# Reshaping a nanobody against a GFA family protein

A leucine on one strand of the target, a GFA family protein from Burkholderiaceae, meets all three binding loops of our starting nanobody. The structures here are predictions, and every binding outcome is deduced from them without any measurement.

Target: MDNTVYRGSCLCGGVKLSLAAGPLAVALCHCQHCQKQSGSAFSAAMIVPAAAVEIDGTLSEFIDTSDSGQAVSRRFCGVCGSPVQTASAATDAQGITVIKAGLMDLPSMPAPQMQIYCDRAVSWMPDLPGTARFDRMPPAAESPSKE

Starting nanobody: QVQLVESGGGLVQAGGSLRLSCAVSGRTSDTSSVGWFRQAPGKEREFVATIFWVLGWALYADSVKGRFTISRDTAKNMVFLQMNSLKIEDTALYYCAVLPLGLGGPYDREDSYDYWGQGTQVTVSS

Predicted complex (target, then binder):
């Protein structure tokens, strides 16, 4: 795989972003907080290594409480309203962050592999073949490396 | 450059269990997920399971859900497939494969995966 830099921007261009690596995973999130934040039936989210993300420009912030009860920093362009980034203490601890896929310049818009919080999906949402569906977050299937 | 070596295949009776291992060597920093595919004689290679390397999330084909469990050990660069309640139709050559970082693509299609092992044979007898 190449080391292509992927680029995106908010609607007005005042916030620019660069990814030094492709996303670790791409998900559609159907939770109501994501629906309201995106102004859409779902949010398309890229989960990326935080160290791979550069953001230039000024972000505004709204501190939200997610459906899981976690404090969530929802960052957006204060001029045009474009949602840009979502972060929490949990994502910070994992060294990851969430970037809204709608900011990416074509052809850099990624295809989703999964849909989460599907128990909140609008009833008219068509099936999207090739994605795994979860009512909430996917379960973690880790094998700890310490032994 | 990533190299994959599967092991743990063998002959087992229906209802039994096997554990497959995949040793991943080389540059793993460009890995999105590591998955298992299988190919029975005369059939197309089909998706079994994949695990997102960093996130630890596992995805499964409907035919193996509840019977197979994928896991990984990032310190040892290993991926495992625990196969329980084996059926005769699970008989196949099982391949480990890497889905690279990039702009998506279906996790369950073989053409999304760039690097492949040589496979390990699983034979389930009645």
């Amino acid at each position: 795989m190449d080391n292509t830099v992927y680029r995106g921007s908010c609607l007005c261009g005042g916030v620019k972003l660069s990814l030094a690596a492709g996303p670790l995973a791409v998900a559609l999130c159907h939770c109501q907080h994501c629906q309201k934040q995106s102004g859409s039936a779902f949010s398309a989210a890229m989960i990326v290594p935080a160290a791979a993300v550069e953001i230039d420009g000024t972000l505004s912030e709204f501190i939200d409480t997610s459906d899981s009860g976690q404090a969530v920093s929802r960052r957006f362009c204060g001029v045009c309203g474009s949602p840009v980034q979502t972060a929490s203490a949990a994502t910070d601890a994992q060294g990851i962050t969430v970037i809204k896929a709608g900011l990416m310049d074509l052809p850099s818009m990624p295809a989703p592999q999964m849909q989460i919080y599907c128990d909140r999906a609008v009833s008219w949402m068509p099936d999207l073949p090739g994605t795994a569906r979860f009512d909430r977050m996917p379960p973690a299937a880790e094998s700890p490396s310490k032994e | 450059q990533v190299q994959l070596v599967e092991s743990g295949g063998g002959l087992v009776q229906a209802g039994g269990s096997l554990r497959l291992s995949c040793a991943v060597s080389g540059r793993t920093s460009d890995t999105s997920s590591v998955g298992w595919f299988r190919q029975a004689p005369g059939k197309e290679r089909e998706f079994v399971a994949t695990i997102f390397w960093v996130l630890g999330w596992a995805l499964y084909a409907d035919s193996v859900k509840g019977r197979f469990t994928i896991s990984r050990d990032t310190a040892k660069n290993m991926v495992f497939l625990q196969m329980n309640s084996l059926k005769i139709e699970d008989t196949a050559l099982y391949y480990c494969a890497v889905l690279p970082l990039g702009l998506g693509g279906p996790y369950d299609r073989e053409d999304s995966y760039d690097y492949w092992g040589q496979g390990t044979q699983v034979t389930v007898s009645s």

Numbering runs sequentially along each chain, without an antibody scheme. Changed residues always belong to the nanobody, and their partners to the target. Each round modifies the reference, the best design so far.

## Round 1: F52P, L55P

Problem: In CDR2, F52 rests against target A25, Q113 and M114, and L55 against I47. Can prolines replace them?

Solution: The modelled interaction gets much weaker, with no reliable placement. Proline probably offers too little reach and may distort the loop.

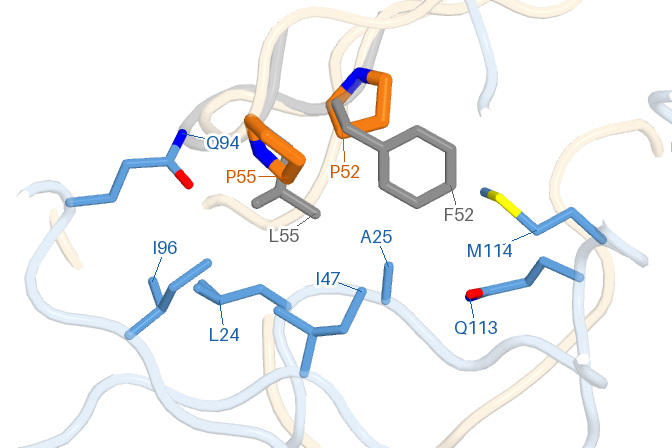
F52P and L55P overlaid on the earlier pose near A25, I47 and M114, with old side chains gray, new ones orange and target residues blue. Here and below, any dashes link polar atoms that lie close in one sampled model; the description keeps to bonds found in a majority of the models.

## Round 2: F52V, L103V

Problem: F52 covers target A25, Q113 and M114, while L103 in CDR3 meets Y6 and P110. Is valine enough for both?

Solution: Predicted binding weakens sharply, and the pose is uncertain. Valine stays hydrophobic but may be too short.

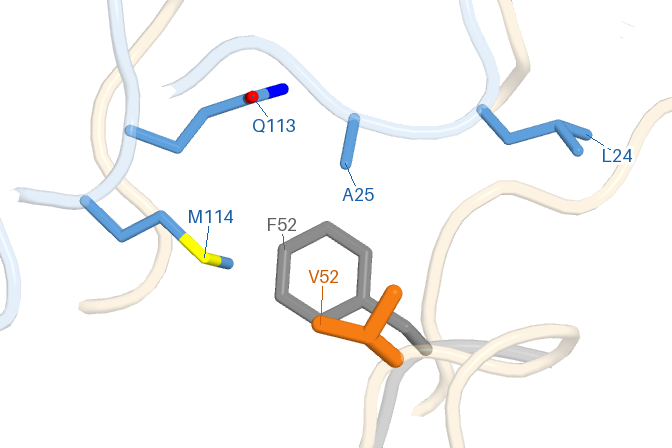
F52V beside target A25, Q113 and M114.

## Round 3: G56R, L101Y

Problem: G56 makes a backbone hydrogen bond with target A141, and L101 leans on L24. What do larger residues do?

Solution: They are predicted to weaken binding. R56 keeps the bond and Y101 spreads across target A21 through L24, so the contacts leave the loss unexplained.

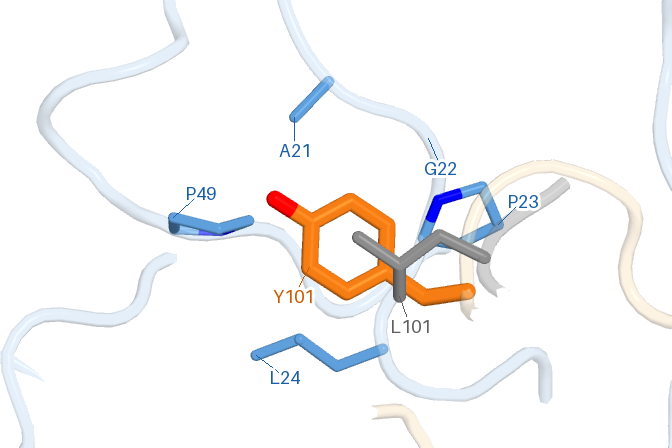
L101Y beside target A21, G22, P23 and L24.

## Round 4: G102D, G105S

Problem: In CDR3, G102 grazes target Y6, G22 and P23, and G105 grazes A111 and Q113. Do polar side chains fit?

Solution: The modelled interaction gets far weaker, leaving no dependable pose. The loop may need glycine's flexibility.

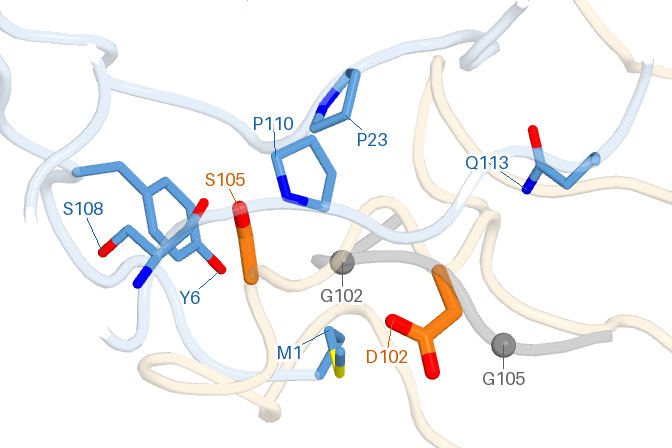
G102D and G105S overlaid on the earlier pose near target Y6, P23 and Q113.

## Round 5: S32A, S33L

Problem: In CDR1, S32 hydrogen-bonds to the backbone of target L24, while S33 has no lasting partner. What if both become nonpolar?

Solution: The modelled interaction gets stronger, and this becomes the reference. A32 and L33 touch the target only lightly. However, nanobody P106 and Y107 gain contacts with target G130, while L103 leaves P110, suggesting that CDR3 settles differently.

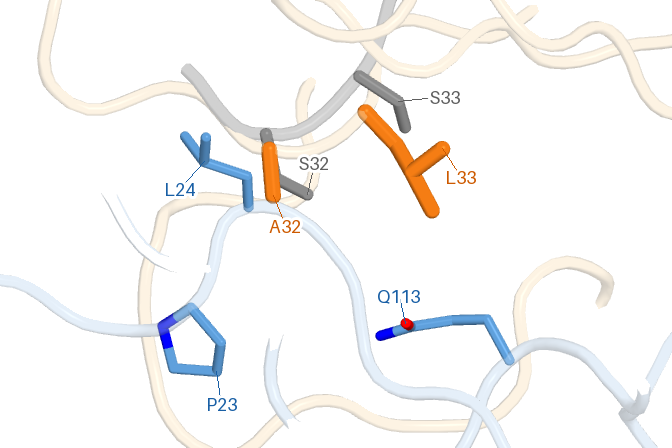
S32A and S33L beside target P23, L24 and Q113.

## Round 6: V54I, W57F

Problem: V54 touches target L24, and W57 spans I47, M114, M137 and P138. Are similar hydrophobic residues interchangeable?

Solution: This pair is predicted to weaken binding. I54 keeps L24, but F57 trades I47 and M137 for P139 and A140. The smaller ring may cover this hydrophobic patch less well.

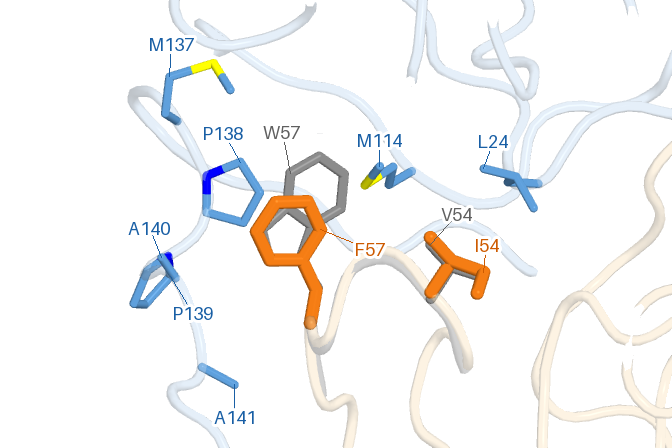
V54I and W57F beside target L24, M114, M137 and P138.

## Round 7: D30E, F52Q, L103V, G104I

Problem: D30 lies near the like-charged target D2, and F52 covers A25, Q113 and M114. L103 holds Y6, S108 and A111, while G104 skims A111 and Q113. How do these replacements fare?

Solution: Predicted binding becomes much weaker. Q52 shifts to target L24, I104 finds P23 and P110, and E30 and V103 have no steady partners. Losing the aromatic ring and CDR3's backbone bonds to A111 plausibly outweighs the gains.

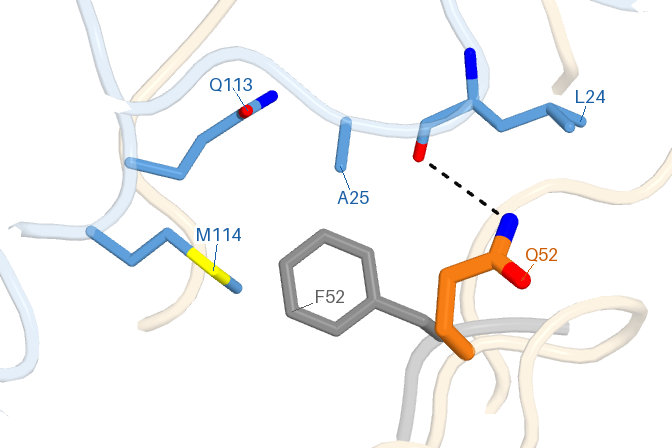
F52Q beside target L24, A25, Q113 and M114.

## Round 8: G102N, G104A

Problem: G102 lightly touches target Y6, G22 and P23, and G104 brushes A111 and Q113. Is there room for side chains?

Solution: The modelled interaction gets weaker. Neither newcomer makes firm contact, and nanobody L103 and G105 lose their backbone bonds to target A111, suggesting a displaced loop.

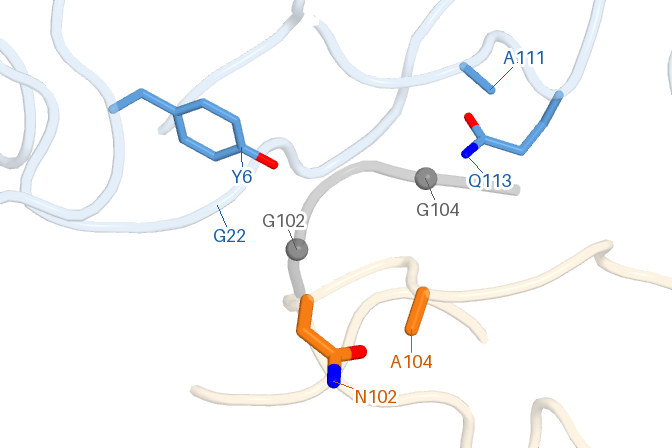
G102N and G104A beside target Y6, A111 and Q113.

## Round 9: D30N, G102M, G105Q, Y107F

Problem: D30 neighbors target D2, G102 skims Y6, G22 and P23, and G105 bonds to A111. Y107 lies along Q113 and G130 through A132. What follows from changing them together?

Solution: Binding is predicted to weaken. M102 reaches target A25 and Q113, but CDR3 loses backbone bonds to A111 and G130. Removing the charge at position 30 apparently cannot compensate.

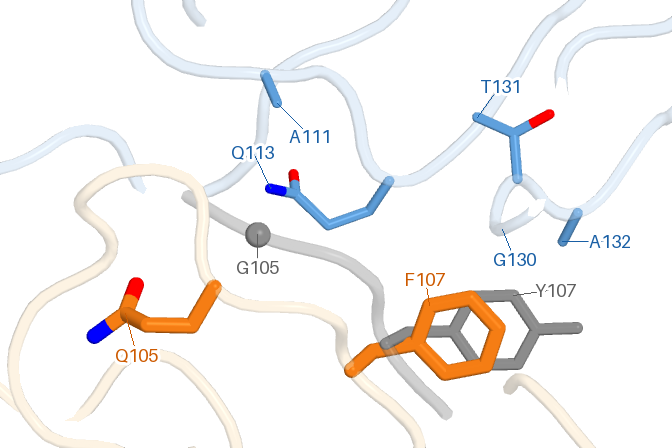
Y107F and G105Q beside target A111, Q113 and G130.

## Round 10: L101I, G102S

Problem: L101 meets target G22 and L24, with G102 just reaching Y6, G22 and P23. Do modest changes matter?

Solution: The modelled interaction weakens. S102 gains a hydrogen bond with target Y6, but I101 misses L24 and nanobody Y107 loses its bond to G130, probably a poor exchange.

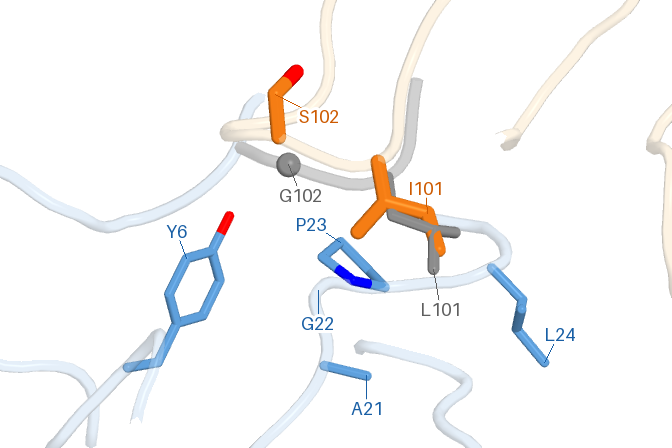
L101I and G102S beside target Y6, G22 and L24.

## Round 11: G56L, P100L, L101A, Y107V

Problem: G56 now only grazes target A141, and P100 has no steady partner. L101 meets G22 and L24, while Y107 covers Q113 and G130 through A132. What does redistributing bulk do?

Solution: It is predicted to strengthen binding, and all four changes enter the reference. L56 lies along target A140 through E142, with a backbone bond to A141. A101 retains L24, V107 retains Q113 and the G130 bond, and L100 stays unengaged. The added CDR2 contact may help, though no change is isolated.

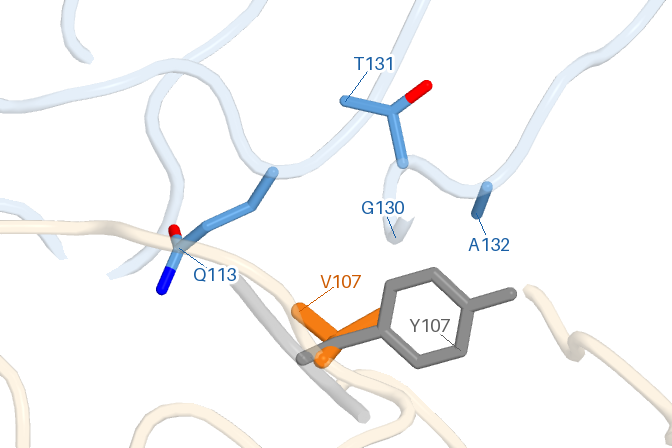
Y107V beside target Q113, G130, T131 and A132.

## Round 12: L56H, G102M

Problem: L56 follows target A140 through E142, and G102 skims Y6, G22, P23 and P110. How do histidine and methionine compare?

Solution: The modelled interaction gets much weaker. H56 touches only target A141, without the backbone bond, and M102 merely brushes P23. Nanobody W57 also loses its bond to P138, suggesting that CDR2 loosens.

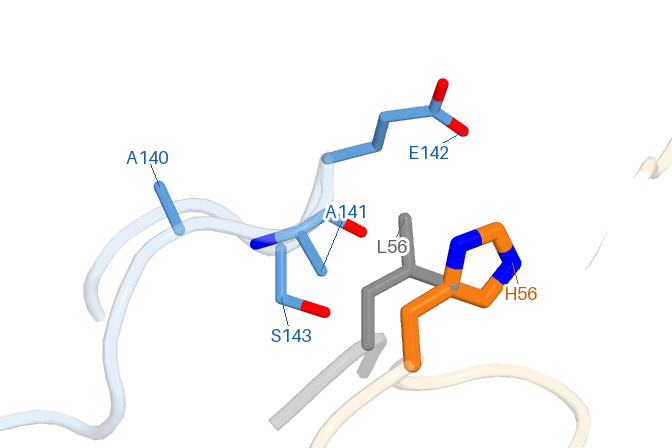
L56H beside target A140, A141 and E142.

## Round 13: L33V, L59E, L99E, G105A

Problem: L33 and L99 graze target Q113, L59 rests on A132, and G105 bonds to A111. What happens with this more acidic set?

Solution: A large weakening of binding is predicted. E99 and A105 hydrogen-bond to target Q113, but the A111 bond from position 105 disappears. E59 stays against nonpolar A132, where charge may be costly.

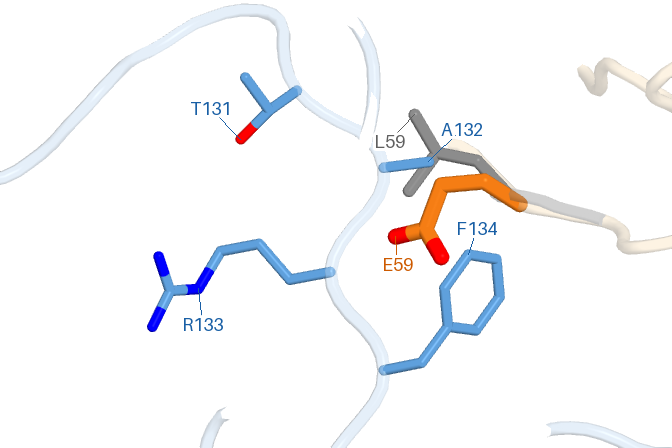
L59E beside target A132, R133 and F134.

## Round 14: S29M, G102I, L103V, V107T

Problem: S29 brushes target L24, and G102 skims Y6, G22, P23 and P110. L103 and V107 make backbone bonds to A111 and G130. What do these replacements bring?

Solution: Predicted binding weakens greatly. I102 gains contact with target P23, L24 and Q113, but both backbone bonds vanish. The extra packing seems to cost CDR3 its alignment.

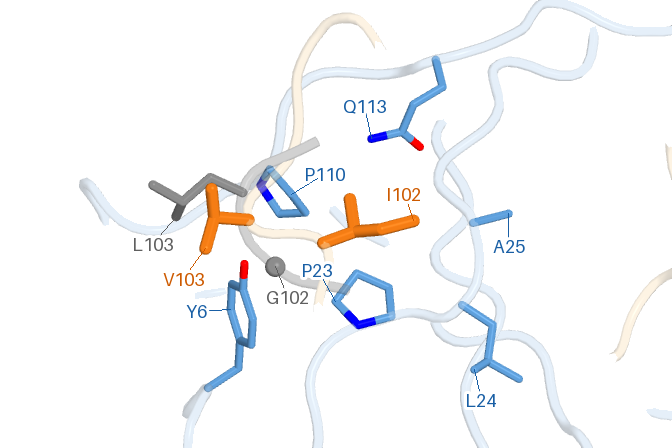
G102I and L103V beside target Y6, P23, L24 and P110.

## Round 15: L55W, L56I, G104R, D108N

Problem: L55 touches target M114, L56 follows A140 through E142, G104 skims V26, P110, A111 and Q113, and D108 meets G130. Can the site accommodate these changes?

Solution: The modelled interaction gets far weaker, and no trustworthy pose emerges. Crowding by tryptophan or arginine is possible, but unconfirmed.

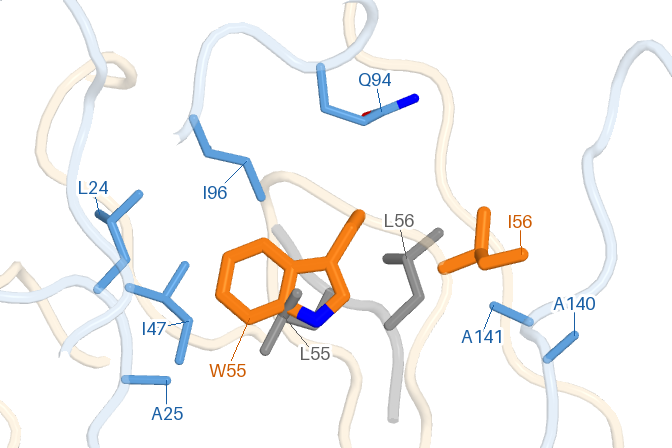
L55W and L56I beside target I47, I96, A140 and A141.

## Round 16: S29N, A32P, L59F, G105N

Problem: S29 grazes target L24, A32 sits against it, L59 meets A132, and G105 bonds to A111. What follows from changes across the loops?

Solution: They are predicted to weaken binding considerably. F59 keeps target A132, but P32 eases away from L24 and N105 loses the A111 bond. Those losses may matter more than the new ring.

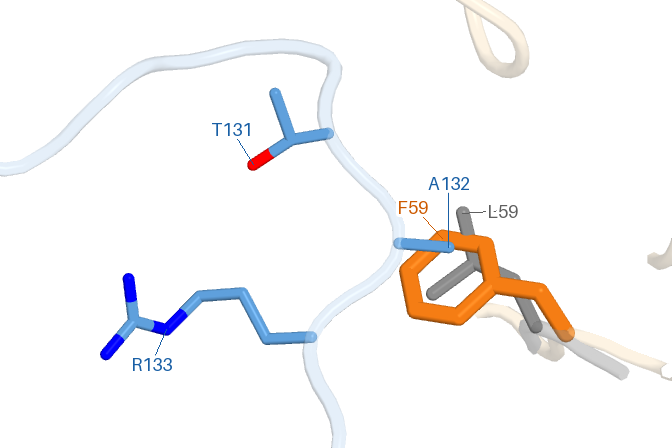
L59F beside target T131, A132 and R133.

## Round 17: L55S, G102H

Problem: L55 leans on target M114, while G102 lightly meets Y6, G22, P23 and P110. Can both turn polar?

Solution: The modelled interaction gets much weaker, with the placement unresolved. Serine likely gives up hydrophobic contact, and histidine may disturb CDR3.

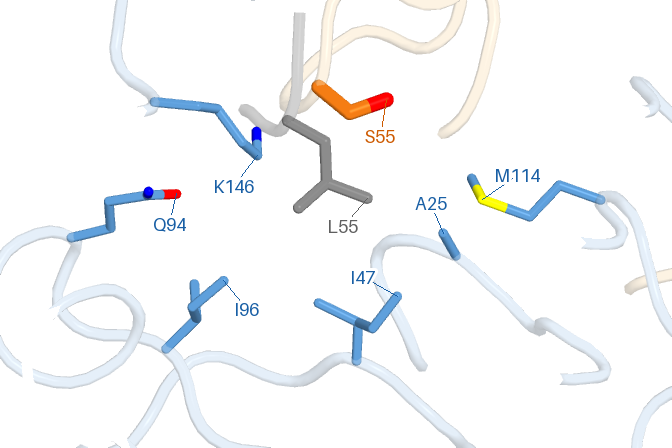
L55S beside target I47, I96 and M114.

## Round 18: T31Y, L59W

Problem: T31 brushes target L24, and L59 rests on A132. How do large aromatics fare?

Solution: The modelled interaction gets stronger, and both changes are kept. Y31 still only brushes L24, but W59 covers A132 and R133, and nanobody F52 gains A132. Tryptophan's broad face may suit this strand, although Y31 could contribute.

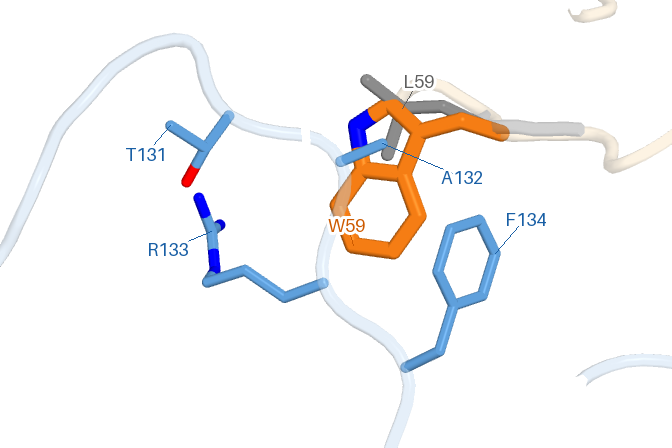
L59W beside target A132, R133 and F134.

## The resulting design

Round 18 gives the best design overall, carrying T31Y, S32A, S33L, G56L, L59W, P100L, L101A and Y107V. Its interface is confidently modelled, and its predicted binding is far stronger than the start's.

Final nanobody: QVQLVESGGGLVQAGGSLRLSCAVSGRTSDYALVGWFRQAPGKEREFVATIFWVLLWAWYADSVKGRFTISRDTAKNMVFLQMNSLKIEDTALYYCAVLLAGLGGPVDREDSYDYWGQGTQVTVSS

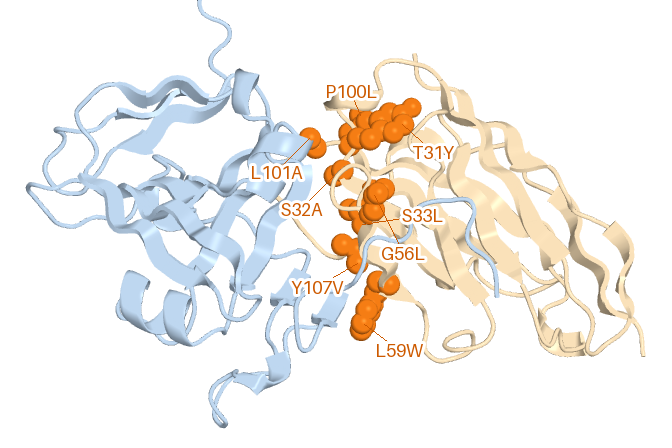
The final complex, with the target pale blue, the nanobody pale orange and changed side chains as orange spheres.

## What this target wants

The predictions favor a hydrophobic CDR2. Aromatic F52 covers target A25, Q113, M114 and A132, while W57 spans M114, I116, F134, M137 and P138. Leucine is favored at nanobody positions 55 and 56, the latter following target A140 through E142, and tryptophan at 59 lies over A132 and R133. Small nonpolar side chains on nanobody A32, V54 and A101 surround target L24.

In CDR3, the predictions favor backbone hydrogen bonds: nanobody G102 to target P23, L103 and G105 to A111, and V107 to G130. Leucine at 103 also reaches target Y6 and P110.

They disfavor replacing nanobody glycines 102, 104 and 105, shortening L103, removing the ring at 52, or trading backbone bonds for extra side-chain contact. Since changes always come in groups, these preferences remain inferences.